# Mutating a minibinder against a Mesorhizobium response regulator

The target was a two-component system response regulator from Mesorhizobium sp. 131-2-5.

Target sequence: MMSNESIGILIVEDNRTNRMLMEMLVGQIPNCVVTSYPAPADVLRDLPSISFDLGIVDYQMPGINGIELIEHIRSDRRFADTPFVMVTADGDASTRMDAIHAGAIEFLHKPIEPWSSRLAQETW

Starting binder sequence: DNFFKKLFKYYKKLKKLFDDDKSSRKEKVDAIKDFIKYLFEFINEEDPSDEEDIEEFLEILEEFNELLEEFEEEEEED

A model of the two together, with the target as the first chain:
Amino acid sequence: MMSNESIGILIVEDNRTNRMLMEMLVGQIPNCVVTSYPAPADVLRDLPSISFDLGIVDYQMPGINGIELIEHIRSDRRFADTPFVMVTADGDASTRMDAIHAGAIEFLHKPIEPWSSRLAQETW
Amino acid sequence: DNFFKKLFKYYKKLKKLFDDDKSSRKEKVDAIKDFIKYLFEFINEEDPSDEEDIEEFLEILEEFNELLEEFEEEEEED
């Protein structure tokens, strides 16, 4: 049987509606398997037993923020070169520089909650 | 309409890479990263007053709308 190895994508987002939207959008990508968590602590608890190739991490989360989470994950040699995309509500230049230093590749604006509301109201 | 064409161009590139046995895992991951970047940039940059882009975007969102309604009916976040 031909090997059709899936690409693992980690999503960390504390808002349930935003997390579900991210799962749906990213889940449209062929041959991808999404694993999502609502909190950094859940990721760190499971880190020894999970595997992924790309991470999408919200910056503002309770406890530790997305930059701190990426730094911790990258200290594990399995993920030293793993790319991360950070999602934030605002494009603060200081936050962007800190994300780059933590190894995040991209820094995206977060509009997802407004889109969820529009979806419920606009599709009639 | 250039933005939608770029988005679909990247989506087609992704499908072609996964059909190609020669592409490496790193190439696939990089292409996925680029697609996600363009998807989020599209969402962030679209202005509701642009009717052409709204119609095209609404087609994409209709598939997700039914799922969102089911989740909203089940439970609040608390």
């Amino acid at each position: 049987m031909m090997s059709n190895e899936s690409i693992g994508i980690l999503i960390v987002e504390d808002n349930r509606t935003n997390r579900m939207l991210m799962e749906m959008l990213v889940g449209q990508i062929p041959n991808c398997v999404v694993t999502s968590y609502p909190a950094p602590a859940d990721v760190l608890r499971d880190l020894p037993s999970i595997s992924f190739d790309l991470g999408i991490v919200d910056y503002q989360m309770p406890g530790i923020n997305g930059i701190e989470l990426i730094e911790h994950i990258r200290s594990d040699r399995r993920f030293a070169d793993t790319p991360f995309v950070m999602v934030t509500a605002d494009g603060d230049a200081s936050t962007r520089m800190d994300a780059i230093h933590a190894g995040a590749i991209e820094f995206l604006h977060k509009p997802i909650e407004p889109w969820s509301s529009r979806l419920a109201q606009e599709t009639w | 309409d250039n933005f939608f064409k770029k988005l679909f161009k990247y989506y087609k590139k992704l499908k072609k890479l996964f059909d190609d046995d020669k592409s490496s895992r790193k190439e696939k991951v990089d292409a996925i990263k680029d697609f996600i970047k363009y998807l989020f940039e599209f969402i962030n940059e679209e202005d509701p007053s642009d009717e052409e882009d709204i119609e095209e975007f609404l087609e994409i969102l209709e598939e997700f709308n039914e799922l969102l309604e089911e989740f909203e009916e089940e439970e609040e976040e608390d």

All structures and binding outcomes described here were computed by a predictive model, and none was measured.

## Binder helix 3 and the preceding loop

The first candidate carried two binder mutations, F to I at position 64 and F to L at position 71, which left predicted binding about the same. Both replaced aromatic rings in helix 3 with smaller aliphatic groups. The model could place neither version reliably on the target, and the starting design remained the baseline.

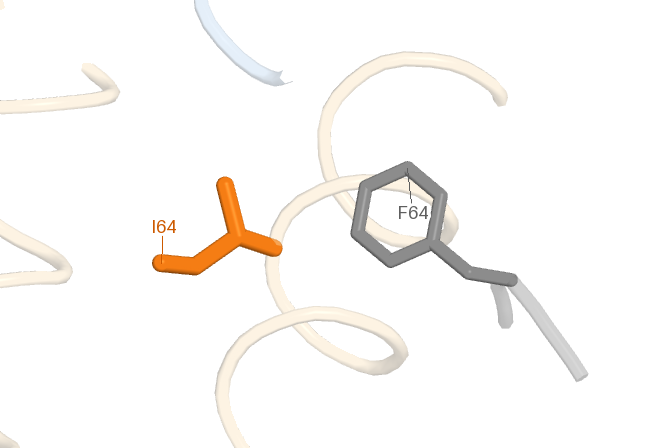
F to I at position 64, with the old binder overlaid on the new pose, old side chain in gray, new in orange, and no target residue (blue in close-ups) near enough to draw. The close-ups each come from a single predicted structure, whose polar contacts are dashed; the description keeps to bonds found in a majority of the models.

Changing D to S at position 50 and L to V at position 58 was predicted to boost binding. The binder now took a defined pose, yet neither S50 in the loop nor V58 in helix 3 touched the target consistently, so their contacts did not explain the gain. This candidate became the baseline.

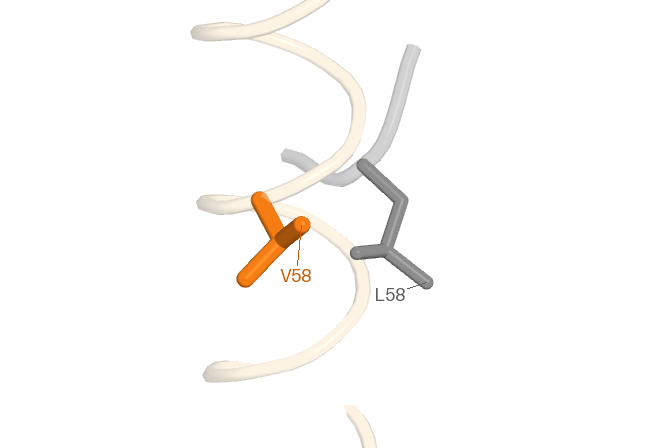
L to V at position 58, with the old binder overlaid on the new pose and no target residue in range.

## Binder helix 2 and the target's strands

I to L at position 32, paired with K to Q at position 33, was predicted to diminish binding. Binder I32 had rested against target I7, I29 and C32, while K33 lay along target L54, V85 and I105 and formed a salt bridge with E106. The candidate's placement became uncertain, perhaps through altered branching at 32 or the change at 33, and it was discarded.

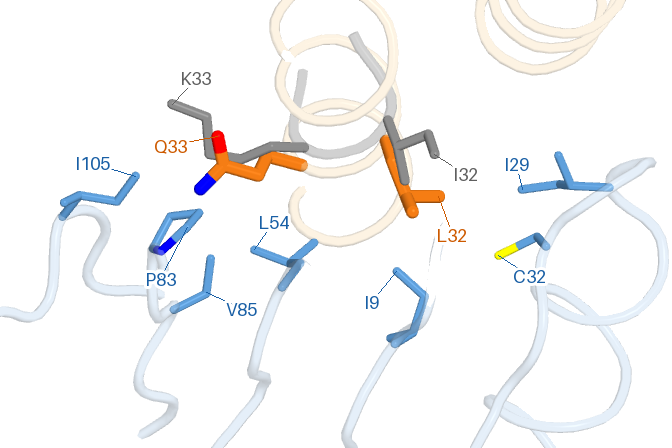
I to L at position 32 and K to Q at position 33, with target residues including I29, C32, L54 and I105.

With K to E at position 33 and F to S at position 40, predicted binding diminished. No reliable pose remained, and the baseline stood. Binder E33 would bring like charge toward target E106, and S40 removed a ring that had contacted target M22, V87 and L108. Either could have been responsible.

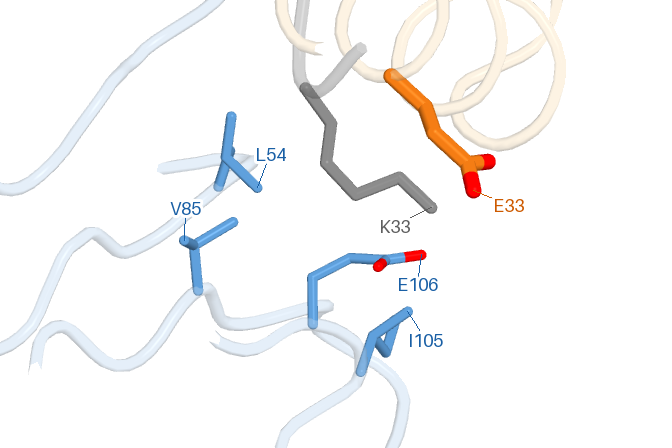
K to E at position 33, overlaid on the earlier pose beside target L54, V85, I105 and E106.

The next candidate combined R to N at position 25 with S to A at position 49 and was predicted to diminish binding. Binder R25 had hydrogen-bonded to the target's S6 backbone, leaned on I7 and formed a salt bridge with D53, whereas S49 only grazed target L119 and E122. The short, neutral N25 seemed the likelier reason the pose became unreliable. Neither mutation was kept.

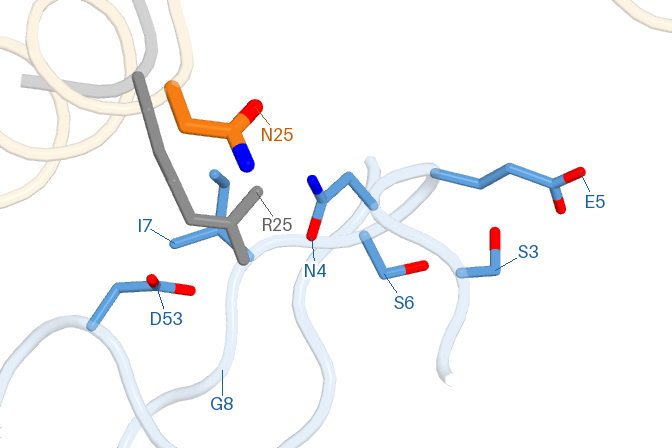
R to N at position 25, near target S6, I7 and D53.

I to M at position 36 and K to H at position 37 together diminished predicted binding. Binder I36 had fitted against target V26, I29 and I56, and K37 had paired with target E106 while touching L108. A more flexible chain at 36, or a shorter, mostly uncharged one at 37, might explain why docking was no longer well defined. The baseline was retained.

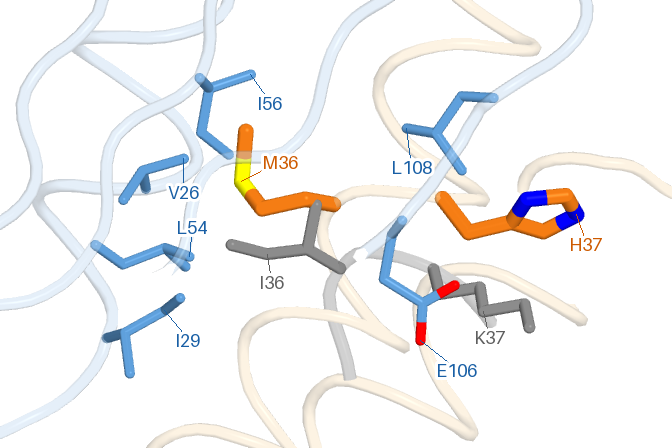
I to M at position 36 and K to H at position 37, with target V26, I29, I56, E106 and L108.

## Binder helices 1 to 3 along the target's helix and loops

For K to A at position 33 with F to L at position 57, the model predicted a boost in binding. Binder A33 kept only the contact with target L54, so the salt bridge from this position was dispensable here. Position 57 in helix 3 switched from target W115 to L25, binder L14 and K15 reached target P30, and binder E51 met target L119. Smaller side chains may have let the helices settle differently. Both mutations entered the baseline.

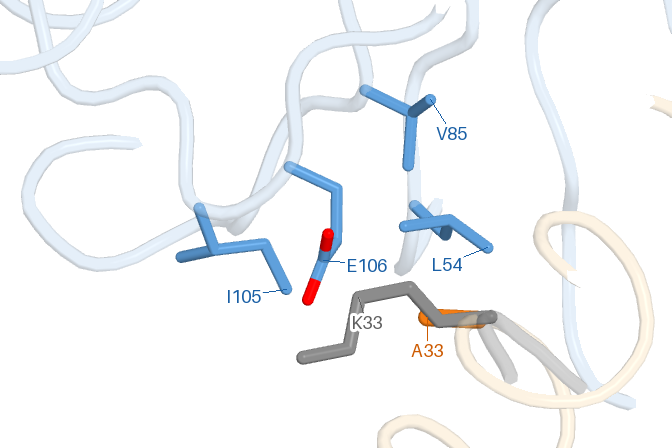
K to A at position 33, beside target L54, V85, I105 and E106.

Two helix 1 mutations, Y to L at position 11 and F to Q at position 18, were predicted to boost binding. Binder L11 stayed on target P30 but gave up the tyrosine's hydrogen bond to the Q28 backbone, which binder N65 now bonded. Position 18 left target I7 for P30 while staying beside N31, a loop that plausibly suited a polar amide. Elsewhere, binder F40 gained target L25, E51 moved from target L119 to L21, and L14 left target P30. The pair was carried forward.

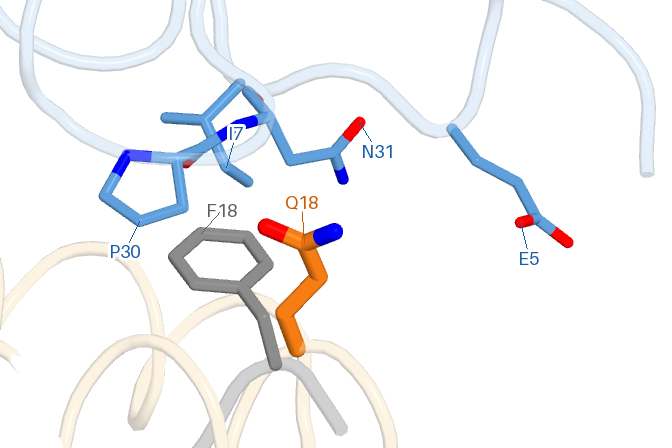
F to Q at position 18, with target E5, I7, P30 and N31.

Predicted binding was essentially unchanged by N to Q at position 44 with E to R at position 51. The pose shifted, and the longer binder Q44 only brushed target H109, whose backbone N44 had hydrogen-bonded. Binder R51 touched target L21 as E51 had, despite the reversed charge. The baseline stayed.

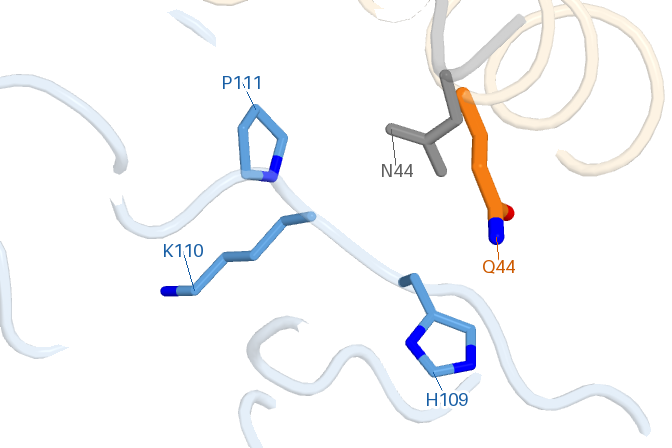
N to Q at position 44, near target H109, K110 and P111.

E to V at position 51, made alone, also had little effect on predicted binding. In a shifted pose, binder V51 met target L119 and W124 instead of L21, and binder I54 gained a contact with target L25 as F40 lost one. Position 51 thus appeared to tolerate acidic, basic and hydrophobic groups. The mutation was not adopted.

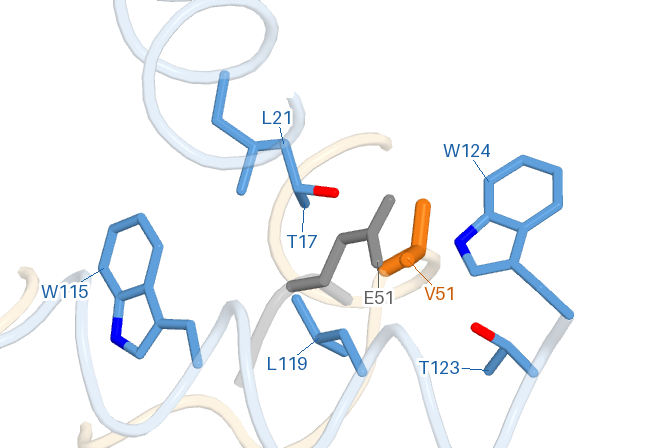
E to V at position 51, with target residues including L21, L119 and W124.

L to F at position 39 with N to Y at position 65 was predicted to diminish binding sharply. Binder F39 still touched target L25, but Y65 replaced the hydrogen bond to the target's Q28 backbone with packing against Q28 and P30. Binder L14, K28 and I32 gained contacts, while L11, I36 and F40 lost theirs with target P30, I29 and L25, respectively. The added bulk may have disturbed a close fit, and the candidate was dropped.

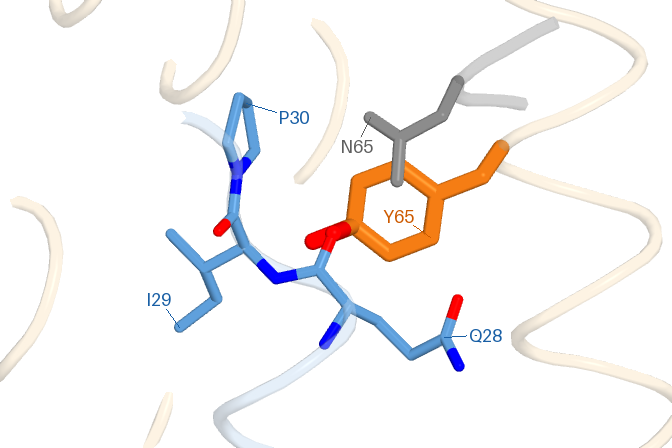
N to Y at position 65, beside target Q28, I29 and P30.

A candidate with L to I at position 11 and E to I at position 62 showed diminished binding in the prediction. The pose moved and binder I11 no longer held target P30, although Q18 gained a hydrogen bond to that residue's backbone. Binder I62 remained against target Q28 but lacked a polar tip. Either change could have mattered, and neither was retained.

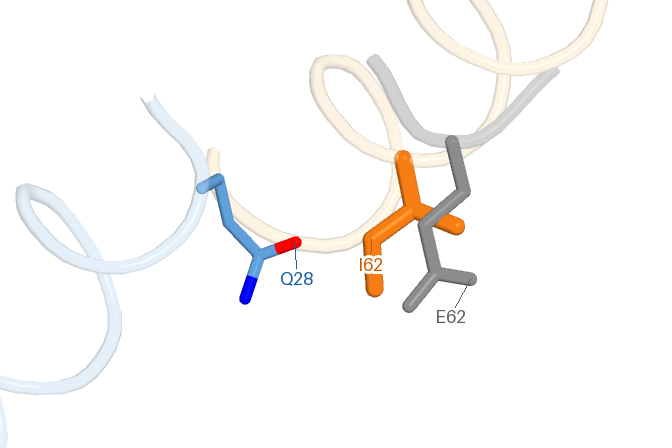
E to I at position 62, next to target Q28.

V to W at position 58 and L to R at position 61 were predicted to diminish binding greatly. In the baseline, binder V58 nestled among target M24, L25 and Q28, with L61 also against Q28. A large indole and a long charged chain probably could not fit this helix-to-helix contact, and the model found no dependable pose. The baseline held.

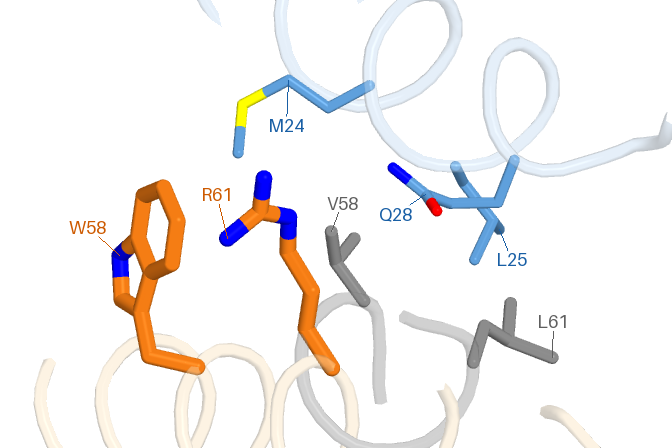
V to W at position 58 and L to R at position 61, overlaid on the earlier pose with target M24, L25 and Q28.

S to T at position 49 together with E to M at position 55 boosted predicted binding. Binder T49 in the loop remained only marginally in contact with target P111. Binder M55, however, settled onto target L21 and M24, which E55 had merely skimmed. Matching that hydrophobic patch was the likelier source of the gain, even as binder F40 lost target L25. This became the baseline.

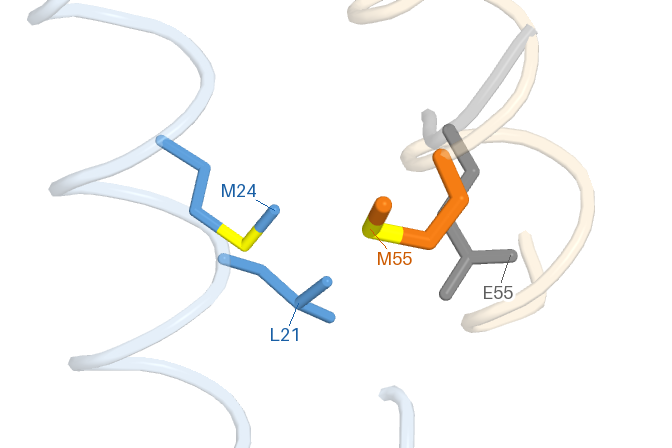
E to M at position 55, with target L21 and M24.

## Binder helix 2 and its flanking regions

Combining R to W at position 25 with L to R at position 39 was predicted to diminish binding severely. Binder W25 could not reproduce the arginine's salt bridge with target D53 and was ill suited to its hydrogen bonds with the E5 and S6 backbone. Binder R39 put a charge where leucine had met the hydrophobic target L25. The binder's placement became doubtful, and both mutations were rejected.

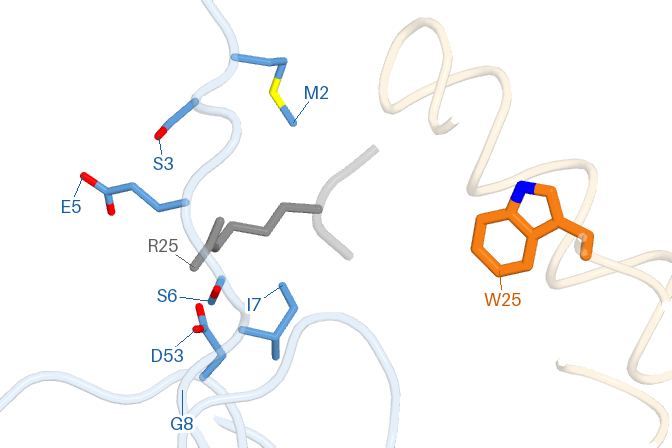
R to W at position 25, overlaid on the earlier pose near target E5, S6, I7 and D53.

Q to L at position 18 with I to D at position 36 gave a large predicted drop in binding. Binder L18 could not make the hydrogen bond that Q18 now formed with target N31, and D36 would bury a carboxylate against target I29 and I56. The buried charge was plausibly the greater cost. No clear pose emerged, and the baseline was unchanged.

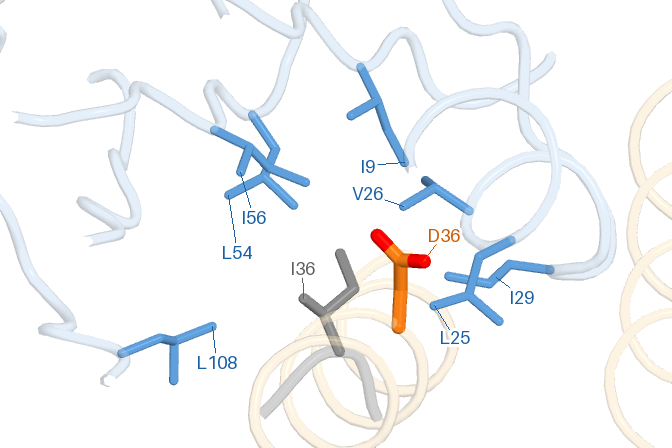
I to D at position 36, overlaid on the earlier pose among target residues including V26, I29 and I56.

P to L at position 48, on its own, was predicted to boost binding. Neither side chain at this binder loop position touched the target consistently, and binder I32 lost its contact with target C32, so contacts did not account for the result. Removing proline may have freed the loop between helices 2 and 3. The mutation was kept.

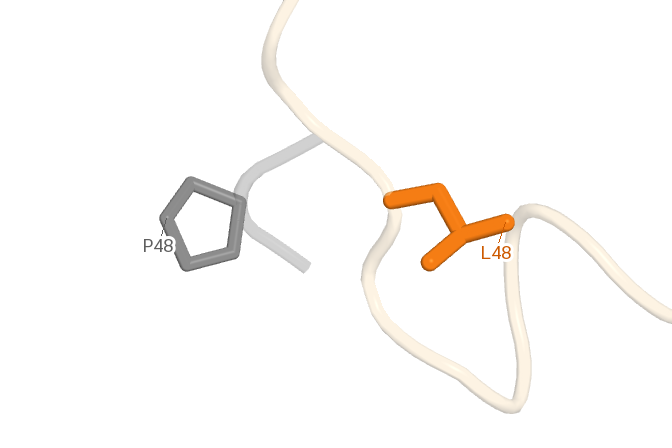
P to L at position 48, with the old binder overlaid on the new pose and no target residue in range.

## The resulting interface

That candidate was the best overall, with a confidently modelled interface and far better predicted binding than the starting design.

Final binder sequence: DNFFKKLFKYLKKLKKLQDDDKSSRKEKVDAIADFIKYLFEFINEEDLTSEEDIMELVEILEEFNELLEEFEEEEEED

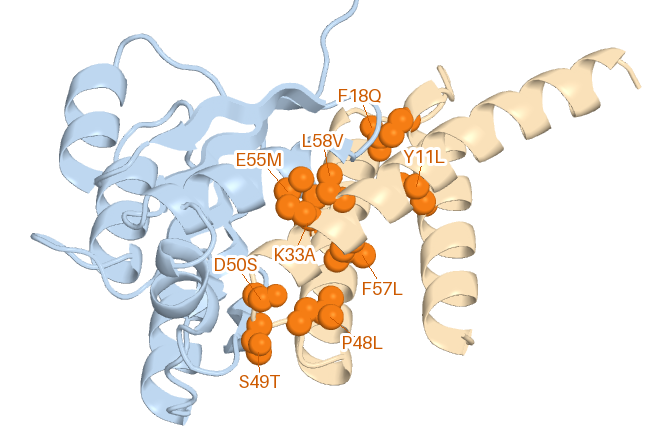
The final complex, with the target in pale blue, the binder in pale orange and side chains that differ from the start as orange spheres.

The predictions favored a hydrophobic core on binder helix 2: I32, F35 and I36 around target I29, a small A33 against target L54, L39 on target L25, and F40 on target V87 and L108. On helix 3, they favored modest aliphatic groups and methionine, with binder I54, M55, L57, V58 and L61 covering target L21, M24, L25 and Q28. On helix 1, binder L11 and K15 rested on target P30.

Around this core, the preferred design had long basic side chains at binder R25 and K37 for target D53 and E106. Amides at binder Q18, N44 and N65 hydrogen-bonded to target N31 and the backbones of H109 and Q28, respectively. Binder position 51 was permissive, and leucine was favored over proline at 48.

The predictions argued against charge at binder positions 36, 39 and 61, aromatic bulk at 39, 58 and 65, and loss of R25 or F40. These cautions came from paired mutations, so the role of each position remained an inference.